The target is the TRAM domain of RimO, the ribosomal protein uS12 methylthiotransferase from Desulfotalea psychrophila.

Target sequence: KKYVGTVQKVLVEGVSEETDLLLEGRTQYQAADVDGRVYINEGQVVAGEIVDILITDSQQYDLVGGVVS

Starting minibinder: SAARRRARRISRMANILIKQLSRRAQKLLAELMAEIMGSDDPDLDVEKFAGKRIAGFSESDRKRIIGVAKMFHKLKQISKPEAKRLLRRLRKRV

In silico complex, binder last:
């Protein structure tokens, strides 16, 4: 079963290096030694926050989603 | 390699932003990317290149169009094959 359609808790790490239009974060199981990320494409959040993200897409190790509530 | 991984990441992020655009915005973006592909200026001013053509779009679409075009300019400099694939993919959407 894929993560798409689920809400995941994501630690926001900051804006993406390649564009300030996307934020990056990680779920708890995407720890520092895991090469996956969550790209946040909707919502306003601050680095260091843990936010609920609705996952809308996935590719290999990466997830994509937006802030809920 | 590090360069290849960066190119793939840029392409993935560009696709995320492209999916948020209207079809009309995607069509203009495809035109801009084709023009960038034909340029050999590494210091190309992408915003100037877009010019008044983006004036008819919402502020959010204008930011995304410019953002993706800038990422594309970078991507072309890292990997022409990856840039060509991204442009081809966008052209199929429109």
């Amino acid at each position: 079963k894929k993560y798409v359609g689920t809400v995941q808790k994501v630690l926001v790490e900051g804006v993406s290096e390649e564009t300030d239009l996307l934020l990056e974060g990680r779920t708890q199981y995407q720890a520092a030694d895991v090469d996956g990320r969550v790209y946040i494409n909707e919502g306003q959040v601050v680095a260091g926050e843990i936010v609920d993200i609705l996952i809308t897409d996935s590719q290999q190790y990466d997830l994509v989603g937006g802030v809920v509530s | 390699s590090a360069a290849r991984r960066r190119a793939r990441r840029i392409s993935r992020m560009a696709n995320i932003l492209i999916k948020q655009l209207s079809r009309r915005a995607q069509k203009l973006l495809a035109e801009l990317m084709a023009e960038i592909m034909g340029s050999d200026d590494p210091d190309l001013d992408v915003e100037k290149f877009a010019g008044k053509r983006i004036a008819g779009f919402s502020e959010s679409d204008r930011k995304r169009i410019i953002g993706v075009a800038k990422m594309f300019h970078k991507l072309k400099q890292i990997s022409k094959p990856e840039a060509k694939r991204l442009l081809r993919r966008l052209r199929k959407r429109v």

All structures and outcomes here are computed rather than measured, and each effect comes from comparing how a structure prediction model rates the interfaces.

The first variant carries M13Q, and computed binding goes up. In the binder's first helix, Met13 lies against the target's Glu18, Leu22 and Tyr39. Glutamine keeps those contacts and adds hydrogen bonds to the target's Ser16 and Tyr39. The site mixes greasy surface with polar groups, so it probably suits a side chain of similar reach that ends in an amide. This variant becomes the reference.

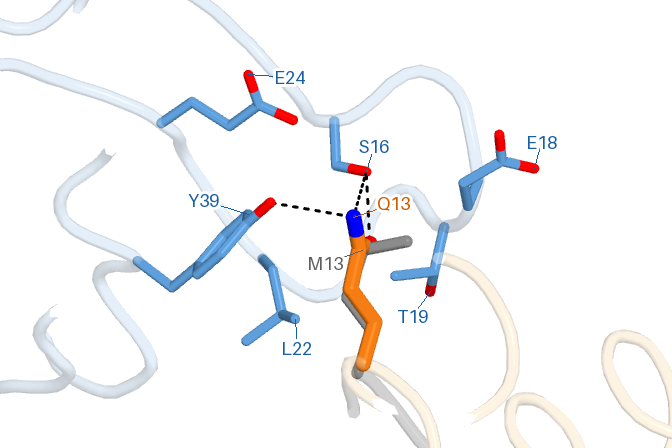
M13Q near Ser16, Glu18, Leu22 and Tyr39, with the old side chain in gray, the new one in orange and target residues in blue. Throughout, dashed lines are the polar contacts of just the one model drawn; some don't hold up in repeat predictions, and the text doesn't count them.

R12Y, one position earlier in the helix, leaves the prediction about where it was. Arg12 only grazes the target's Asp62, whereas tyrosine rests against the target's Tyr39, Gln59 and Val64, and the binder's Ile16 picks up a contact with the target's Asn41. The contacts don't explain why this extra packing brings no gain. The reference keeps Arg12.

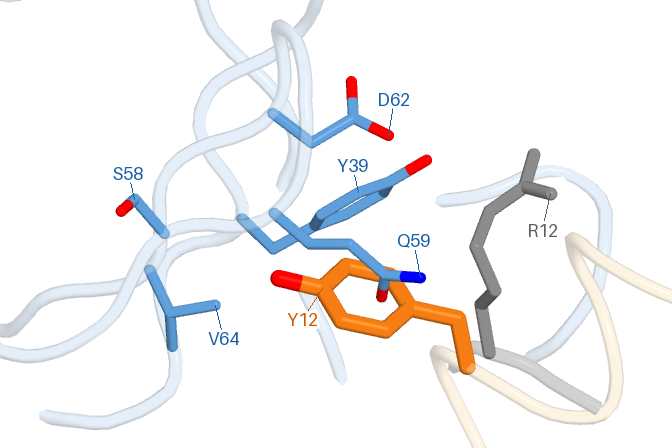
R12Y beside the target's Tyr39, Gln59, Asp62 and Val64.

With M71K, the binder is predicted to bind far worse. Met71, in the fourth helix, leans on Thr19 in a target loop. The lysine variant cannot be placed reliably on the target, so there are no new contacts to inspect. One plausible reading is that this spot needs nonpolar packing and tolerates a charged tip poorly, even with the target's acidic Glu18 nearby.

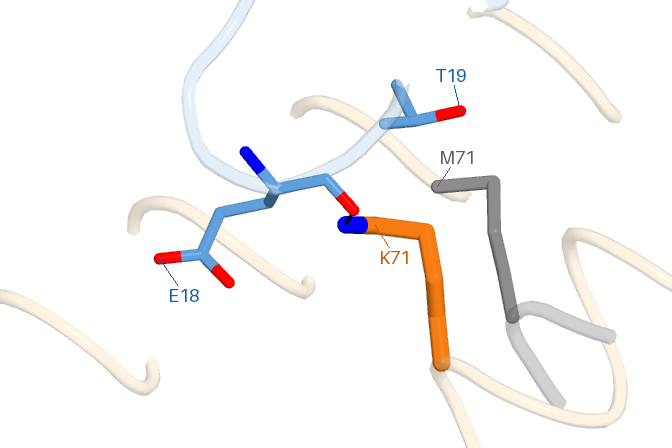
M71K with the target's Glu18 and Thr19.

Q13N comes out level with the reference. The shorter asparagine still hydrogen-bonds to the target's Ser16 and touches Glu18 and Leu22, but no longer reaches Tyr39. The target's Glu18 also gains a contact with the binder's Met71 and loses its salt bridge to the binder's Lys74. This suggests that the bond to Ser16 matters more than the one to Tyr39. Gln13 stays.

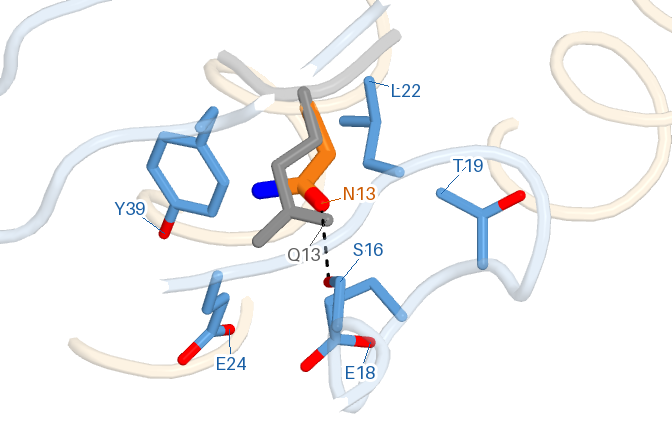
Q13N among the target's Ser16, Glu18, Leu22 and Tyr39.

Combining R9F, I10R, L17V and M71I sends computed binding sharply down. In the reference, Arg9 forms a salt bridge with the target's Glu18, Ile10 sits against that same glutamate, Leu17 covers the target's Leu21 and Leu22, and Met71 meets its Thr19. The variant has no dependable bound arrangement. It removes one charge, adds another and shortens hydrophobic side chains, so no single substitution can be blamed.

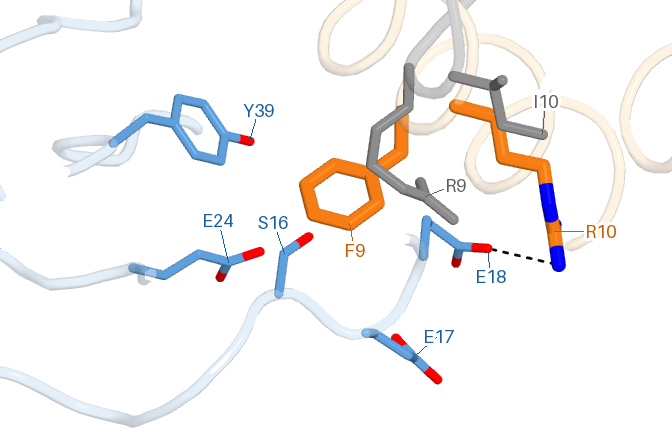
R9F and I10R near the target's Ser16, Glu18, Glu24 and Tyr39.

R64F, in the fourth helix, is inferior by the score. Arg64 brushes the target's Leu21, Asn41 and Glu42. Phenylalanine settles against Leu21, as does the binder's neighboring Lys63, but the binder's Gln20 loses its hydrogen bond to the backbone of the target's Asn41. The added hydrophobic contact may not make up for that bond, or for removing a positive charge near Glu42.

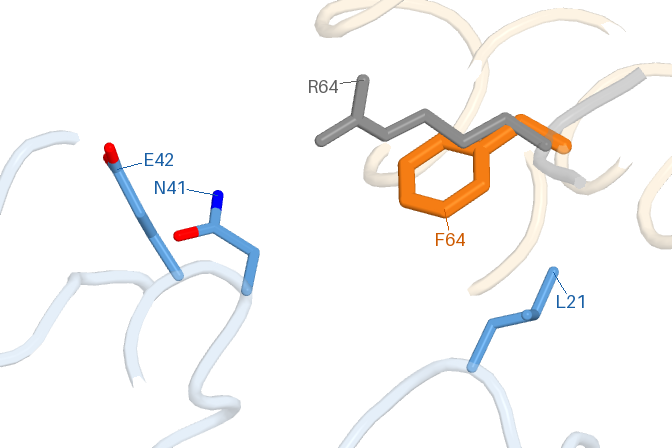
R64F with the target's Leu21, Asn41 and Glu42.

A variant with I10T, K19E, M71H and K74I falls far behind in the prediction, and its position on the target is uncertain. The binder's Lys19 and Lys74 normally form salt bridges with the target's Asp57 and Glu18, respectively. The substitutions reverse the first charge and remove the second, while putting more polar side chains at binder positions 10 and 71, which touch the target's Glu18 and Thr19. Any of these could contribute.

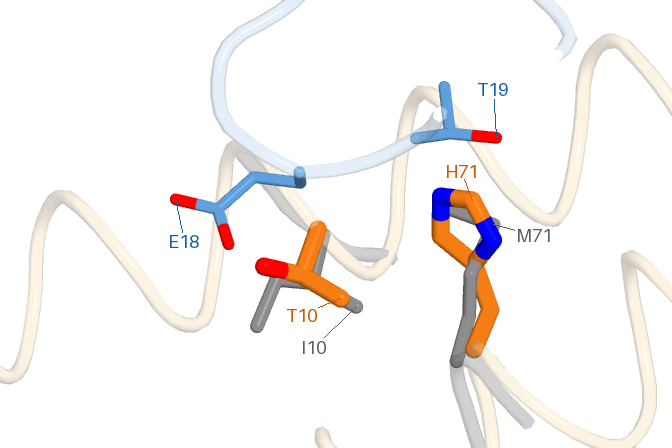
M71H and I10T beside the target's Glu18 and Thr19.

K48A makes no appreciable difference to computed binding. The position is in the third helix, and neither lysine nor alanine makes a lasting contact with the target, which fits the neutral result. The substitution is not kept.

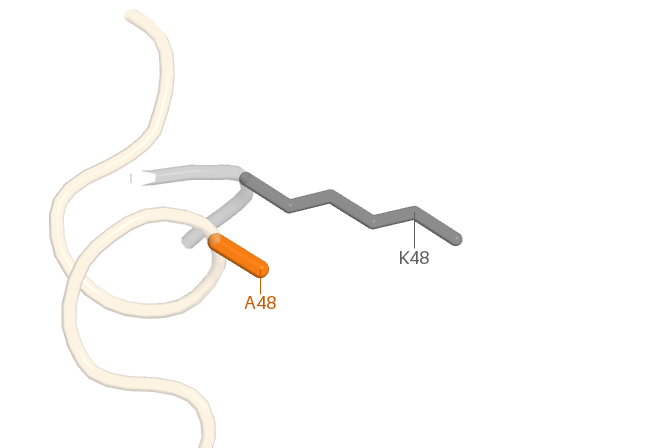
K48A, with no target residue close enough to be drawn.

The L17W variant is predicted to bind much worse. Leu17, in the first helix, nestles against the target's Leu21 and Leu22, a natural match of aliphatic side chains. With tryptophan, the model finds no convincing way to dock the binder. The ring system is hydrophobic too, but is probably too bulky for the space.

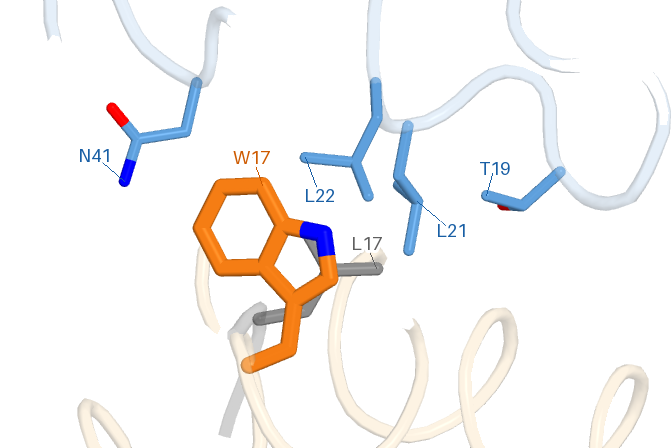
L17W with the target's Thr19, Leu21, Leu22 and Asn41.

Computed binding drops steeply with Q13W, again without a trustworthy complex. Gln13 fits among the target's Ser16, Glu18, Leu22 and Tyr39, hydrogen-bonding to the serine and tyrosine. Since methionine, glutamine and asparagine are all accommodated here, the likely trouble is the size of tryptophan, together with the loss of the amide.

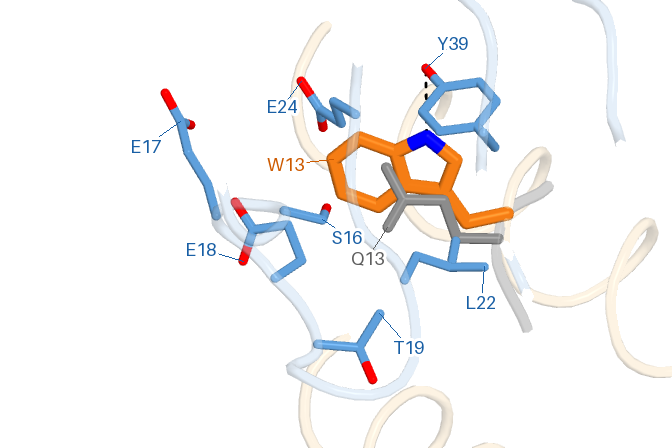
Q13W among the target's Ser16, Glu18, Leu22 and Tyr39.

M71R comes out far behind in the prediction. Methionine's contact with the target's Thr19 gives way to a complex too uncertain to read. Arginine, like lysine, is long and flexible but ends in a positive charge that is costly to shield from water. The two results together suggest that it is methionine's uncharged, nonpolar end that suits this spot.

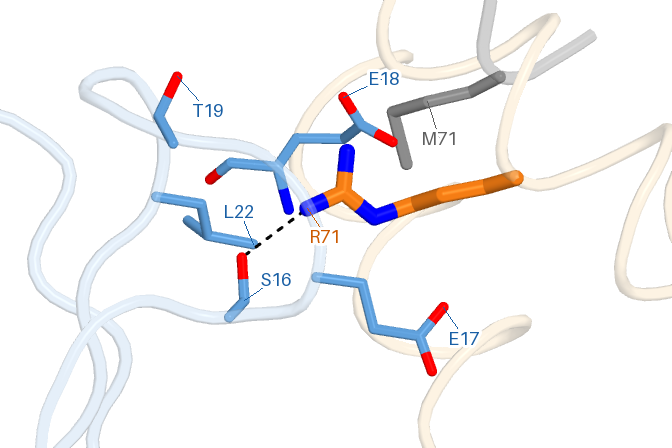
M71R near the target's Ser16, Glu18, Thr19 and Leu22.

Together, I10L, Q13I, K27R and K76V are far inferior by the score. Leu10 touches the target's Glu18 just as isoleucine does, and binder positions 27 and 76 make no regular contact before or after. Ile13 keeps the packing against the target's Glu18, Leu22 and Tyr39 but cannot hydrogen-bond to Ser16 or Tyr39. The binder's Met71 also gains a contact with Glu18 while Lys74 loses its salt bridge, a shift that comes at no evident cost in Q13N. That makes Q13I the leading suspect, though it is not tested alone.

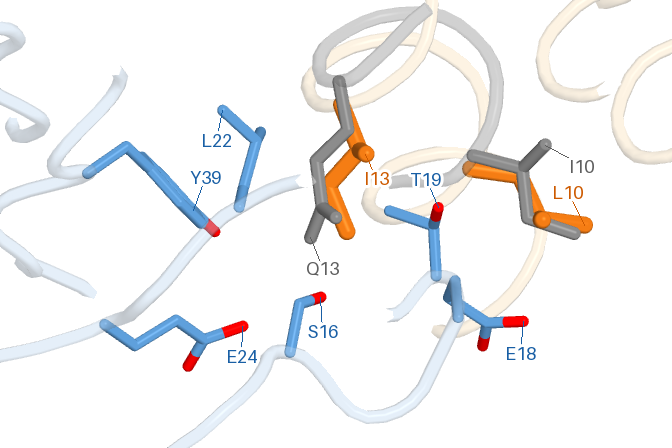
Q13I and I10L with the target's Ser16, Glu18, Leu22 and Tyr39.

The R12F variant is predicted to bind better. Where arginine hardly reaches the target's Asp62, phenylalanine lies across Tyr39, Ser58, Gln59, Asp62, Leu63 and Val64, a patch on the target's strands. The binder's Arg9 trades its salt bridge with the target's Glu18 for one with Asp62 and leans on Tyr39, and packing against the target's Asn41 passes from the binder's Gln20 to Ile16. Tyrosine covers less of this patch and gives no gain, so its hydroxyl may keep the ring from seating as fully. The variant with Gln13 and Phe12 is the new reference.

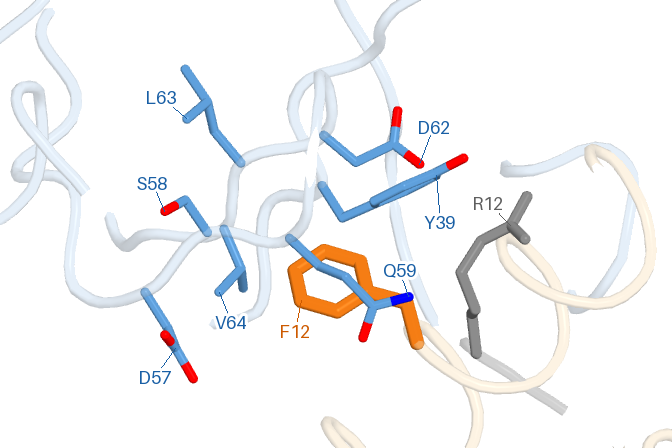
R12F with the target's Tyr39, Ser58, Gln59, Asp62, Leu63 and Val64.

With I10L, A14S, G67A and K92R, computed binding goes up. Leu10 keeps isoleucine's contact with the target's Glu18, and binder positions 14 and 92 have no persistent contact in either form. In the fourth helix, Gly67 only skims the target's Leu21, while alanine's methyl group rests on it. Elsewhere, the binder's Arg5 meets the target's Asp35, Arg9 moves from the target's Tyr39 to its Arg37, and Met71 reaches the target's Glu18. G67A is a plausible contributor, since alanine both fills space and favors a helix, but no variant separates it from the others. All four substitutions join the reference.

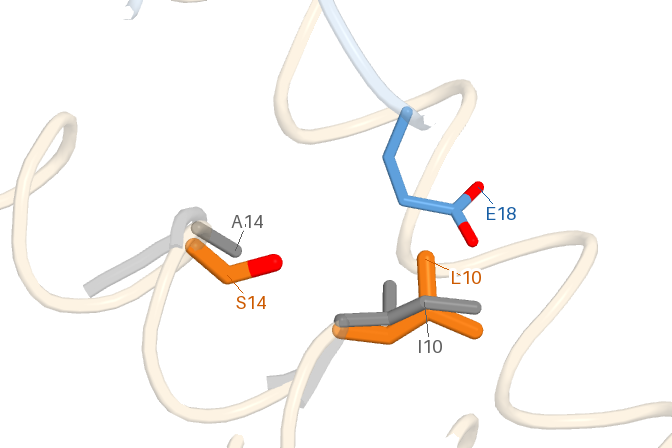
I10L and A14S near the target's Glu18.

R6L, near the start of the first helix, leaves computed binding essentially unchanged. Arg6 forms a salt bridge with the target's Glu18, which leucine can only lie against. The binder's Arg9 leaves the target's Asp35 and Arg37 to pair with Glu18, and Gln13 adds a hydrogen bond to the same glutamate. These neighbors may compensate for the missing charge. Arg6 is retained.

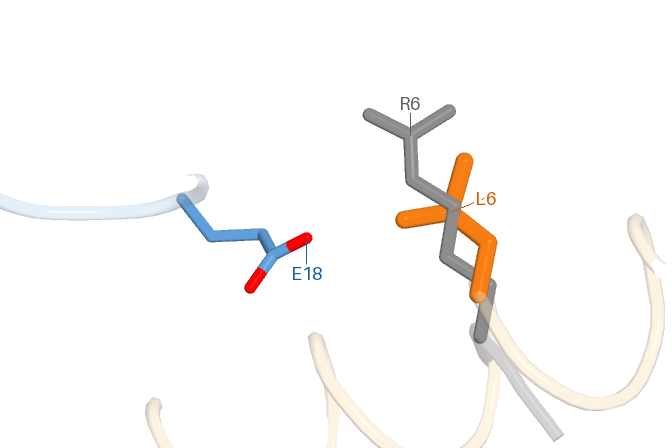
R6L beside the target's Glu18.

The R6K variant is also on a par with the reference by the score. Lysine preserves the positive charge and the salt bridge to the target's Glu18, so a similar result is chemically reasonable. The binder's Arg8 loses a hydrogen bond to the target's Gln60, with no apparent penalty. The reference stays as it is.

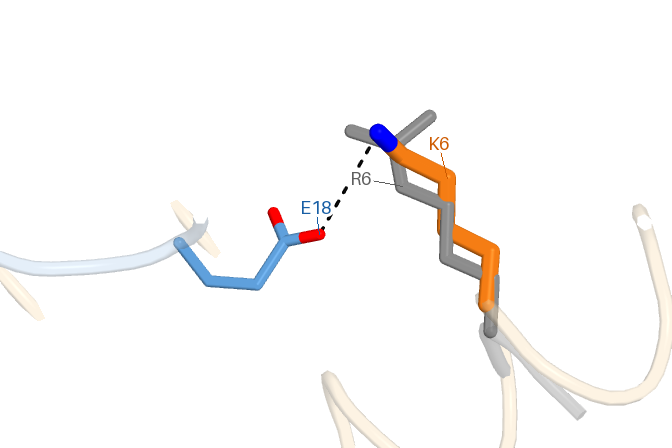
R6K beside the target's Glu18.

A variant combining R6Y, L10M, K63Y and A67N is predicted to bind worse. At the target's Glu18, Tyr6 replaces a salt bridge with packing, and Met10 makes only a glancing contact where leucine sat firmly. Tyr63 and Asn67 both stay against the target's Leu21 and add hydrogen bonds, to its Asp20 and Thr19 respectively. The binder's Leu17 also reaches the target's Thr19. Meanwhile, the binder's Arg5 stops packing against the target's Asp35, and Arg8 gives up the target's Gln60 for a backbone hydrogen bond with Gln59. The new bonds may not repay the looser hold along the first helix, but the cost cannot be assigned to one substitution.

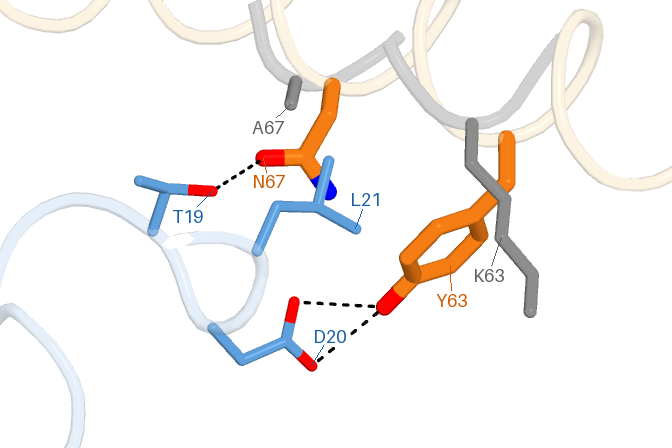
A67N and K63Y with the target's Thr19, Asp20 and Leu21.

R6I comes out even in the prediction. Isoleucine loses arginine's salt bridge to the target's Glu18 and makes no consistent contact of its own. As with R6L, the binder's Arg9 steps in, here pairing with the target's Glu18 and Glu24 and giving up its hydrogen bond to the backbone of Asp35. The binder's Arg8 also lets go of the target's Gln60. Position 6 thus seems tolerant, perhaps because another arginine can take over. The substitution is not carried forward.

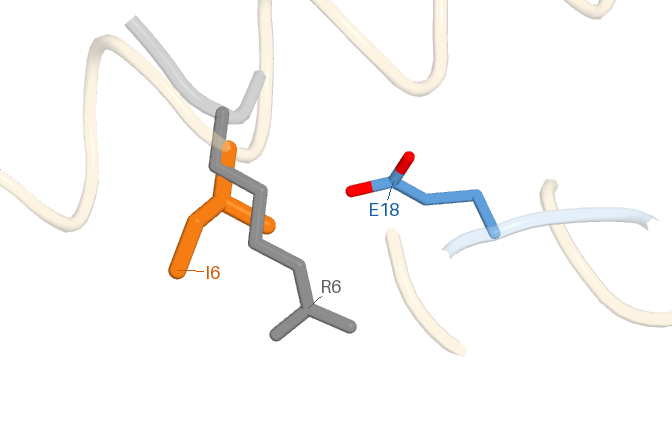
R6I near the target's Glu18.

With R6N, F12S, K19N and M71T, computed binding goes down a long way. Asn6 loses the salt bridge to the target's Glu18, and Asn19 no longer forms one with its Asp57. Ser12 touches the target's Gln59 and hydrogen-bonds to Asp62, but uncovers the rest of the patch that phenylalanine occupied. Thr71 falls short of the target's Glu18 and Thr19. The binder's Arg9 again swings from the target's Asp35 to Glu18 and Glu24, and Arg8 shifts its packing from the target's Gln60 to Tyr61. Given the tolerance at position 6, the other three substitutions are likelier causes, though their shares are unknown.

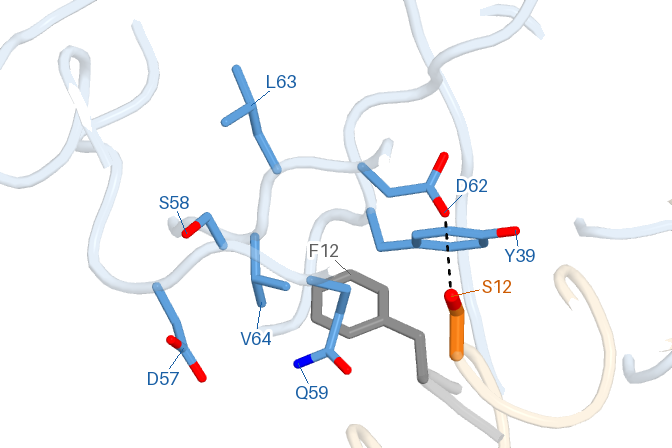
F12S with the target's Tyr39, Ser58, Gln59, Asp62, Leu63 and Val64.

The best design overall carries I10L, R12F, M13Q, A14S, G67A and K92R. It is predicted to bind far better than the starting minibinder, and the model is confident about its interface.

Final sequence: SAARRRARRLSFQSNILIKQLSRRAQKLLAELMAEIMGSDDPDLDVEKFAGKRIAGFSESDRKRIIAVAKMFHKLKQISKPEAKRLLRRLRRRV

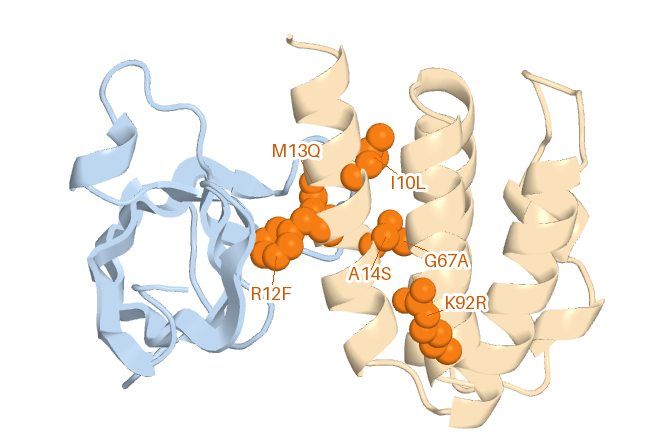
The final complex, with the target in pale blue, the binder in pale orange and the side chains that differ from the start as orange spheres.

The predictions favor a binder whose first helix carries most of the interface. Position 12 does best with phenylalanine spread over the target's strands around Tyr39 and Val64, and tyrosine does not match it. Position 13 wants an amide, glutamine or asparagine, that can hydrogen-bond to the target's Ser16. Aliphatic side chains sit alongside: Leu10 on the target's Glu18, Ile16 on its Leu22, Tyr39 and Val64, and Leu17 on its Leu21 and Leu22. The fourth helix supports this with Met71 against the target's Glu18 and Thr19 and a small Ala67 against Leu21, though the alanine is only tested in combination.

Around that core, the modelled complex pairs positive binder residues with the target's acids: Arg5 and Arg9 with Asp35, Arg9 with Asp62, Lys19 with Asp57, and Arg6 and Lys74 with Glu18. Of these, only position 6 is changed alone, and it accepts lysine, leucine or isoleucine. The predictions argue against tryptophan at binder positions 13 and 17, lysine or arginine at 71, and phenylalanine at 64, which comes with the loss of the hydrogen bond from the binder's Gln20 to the backbone of the target's Asn41.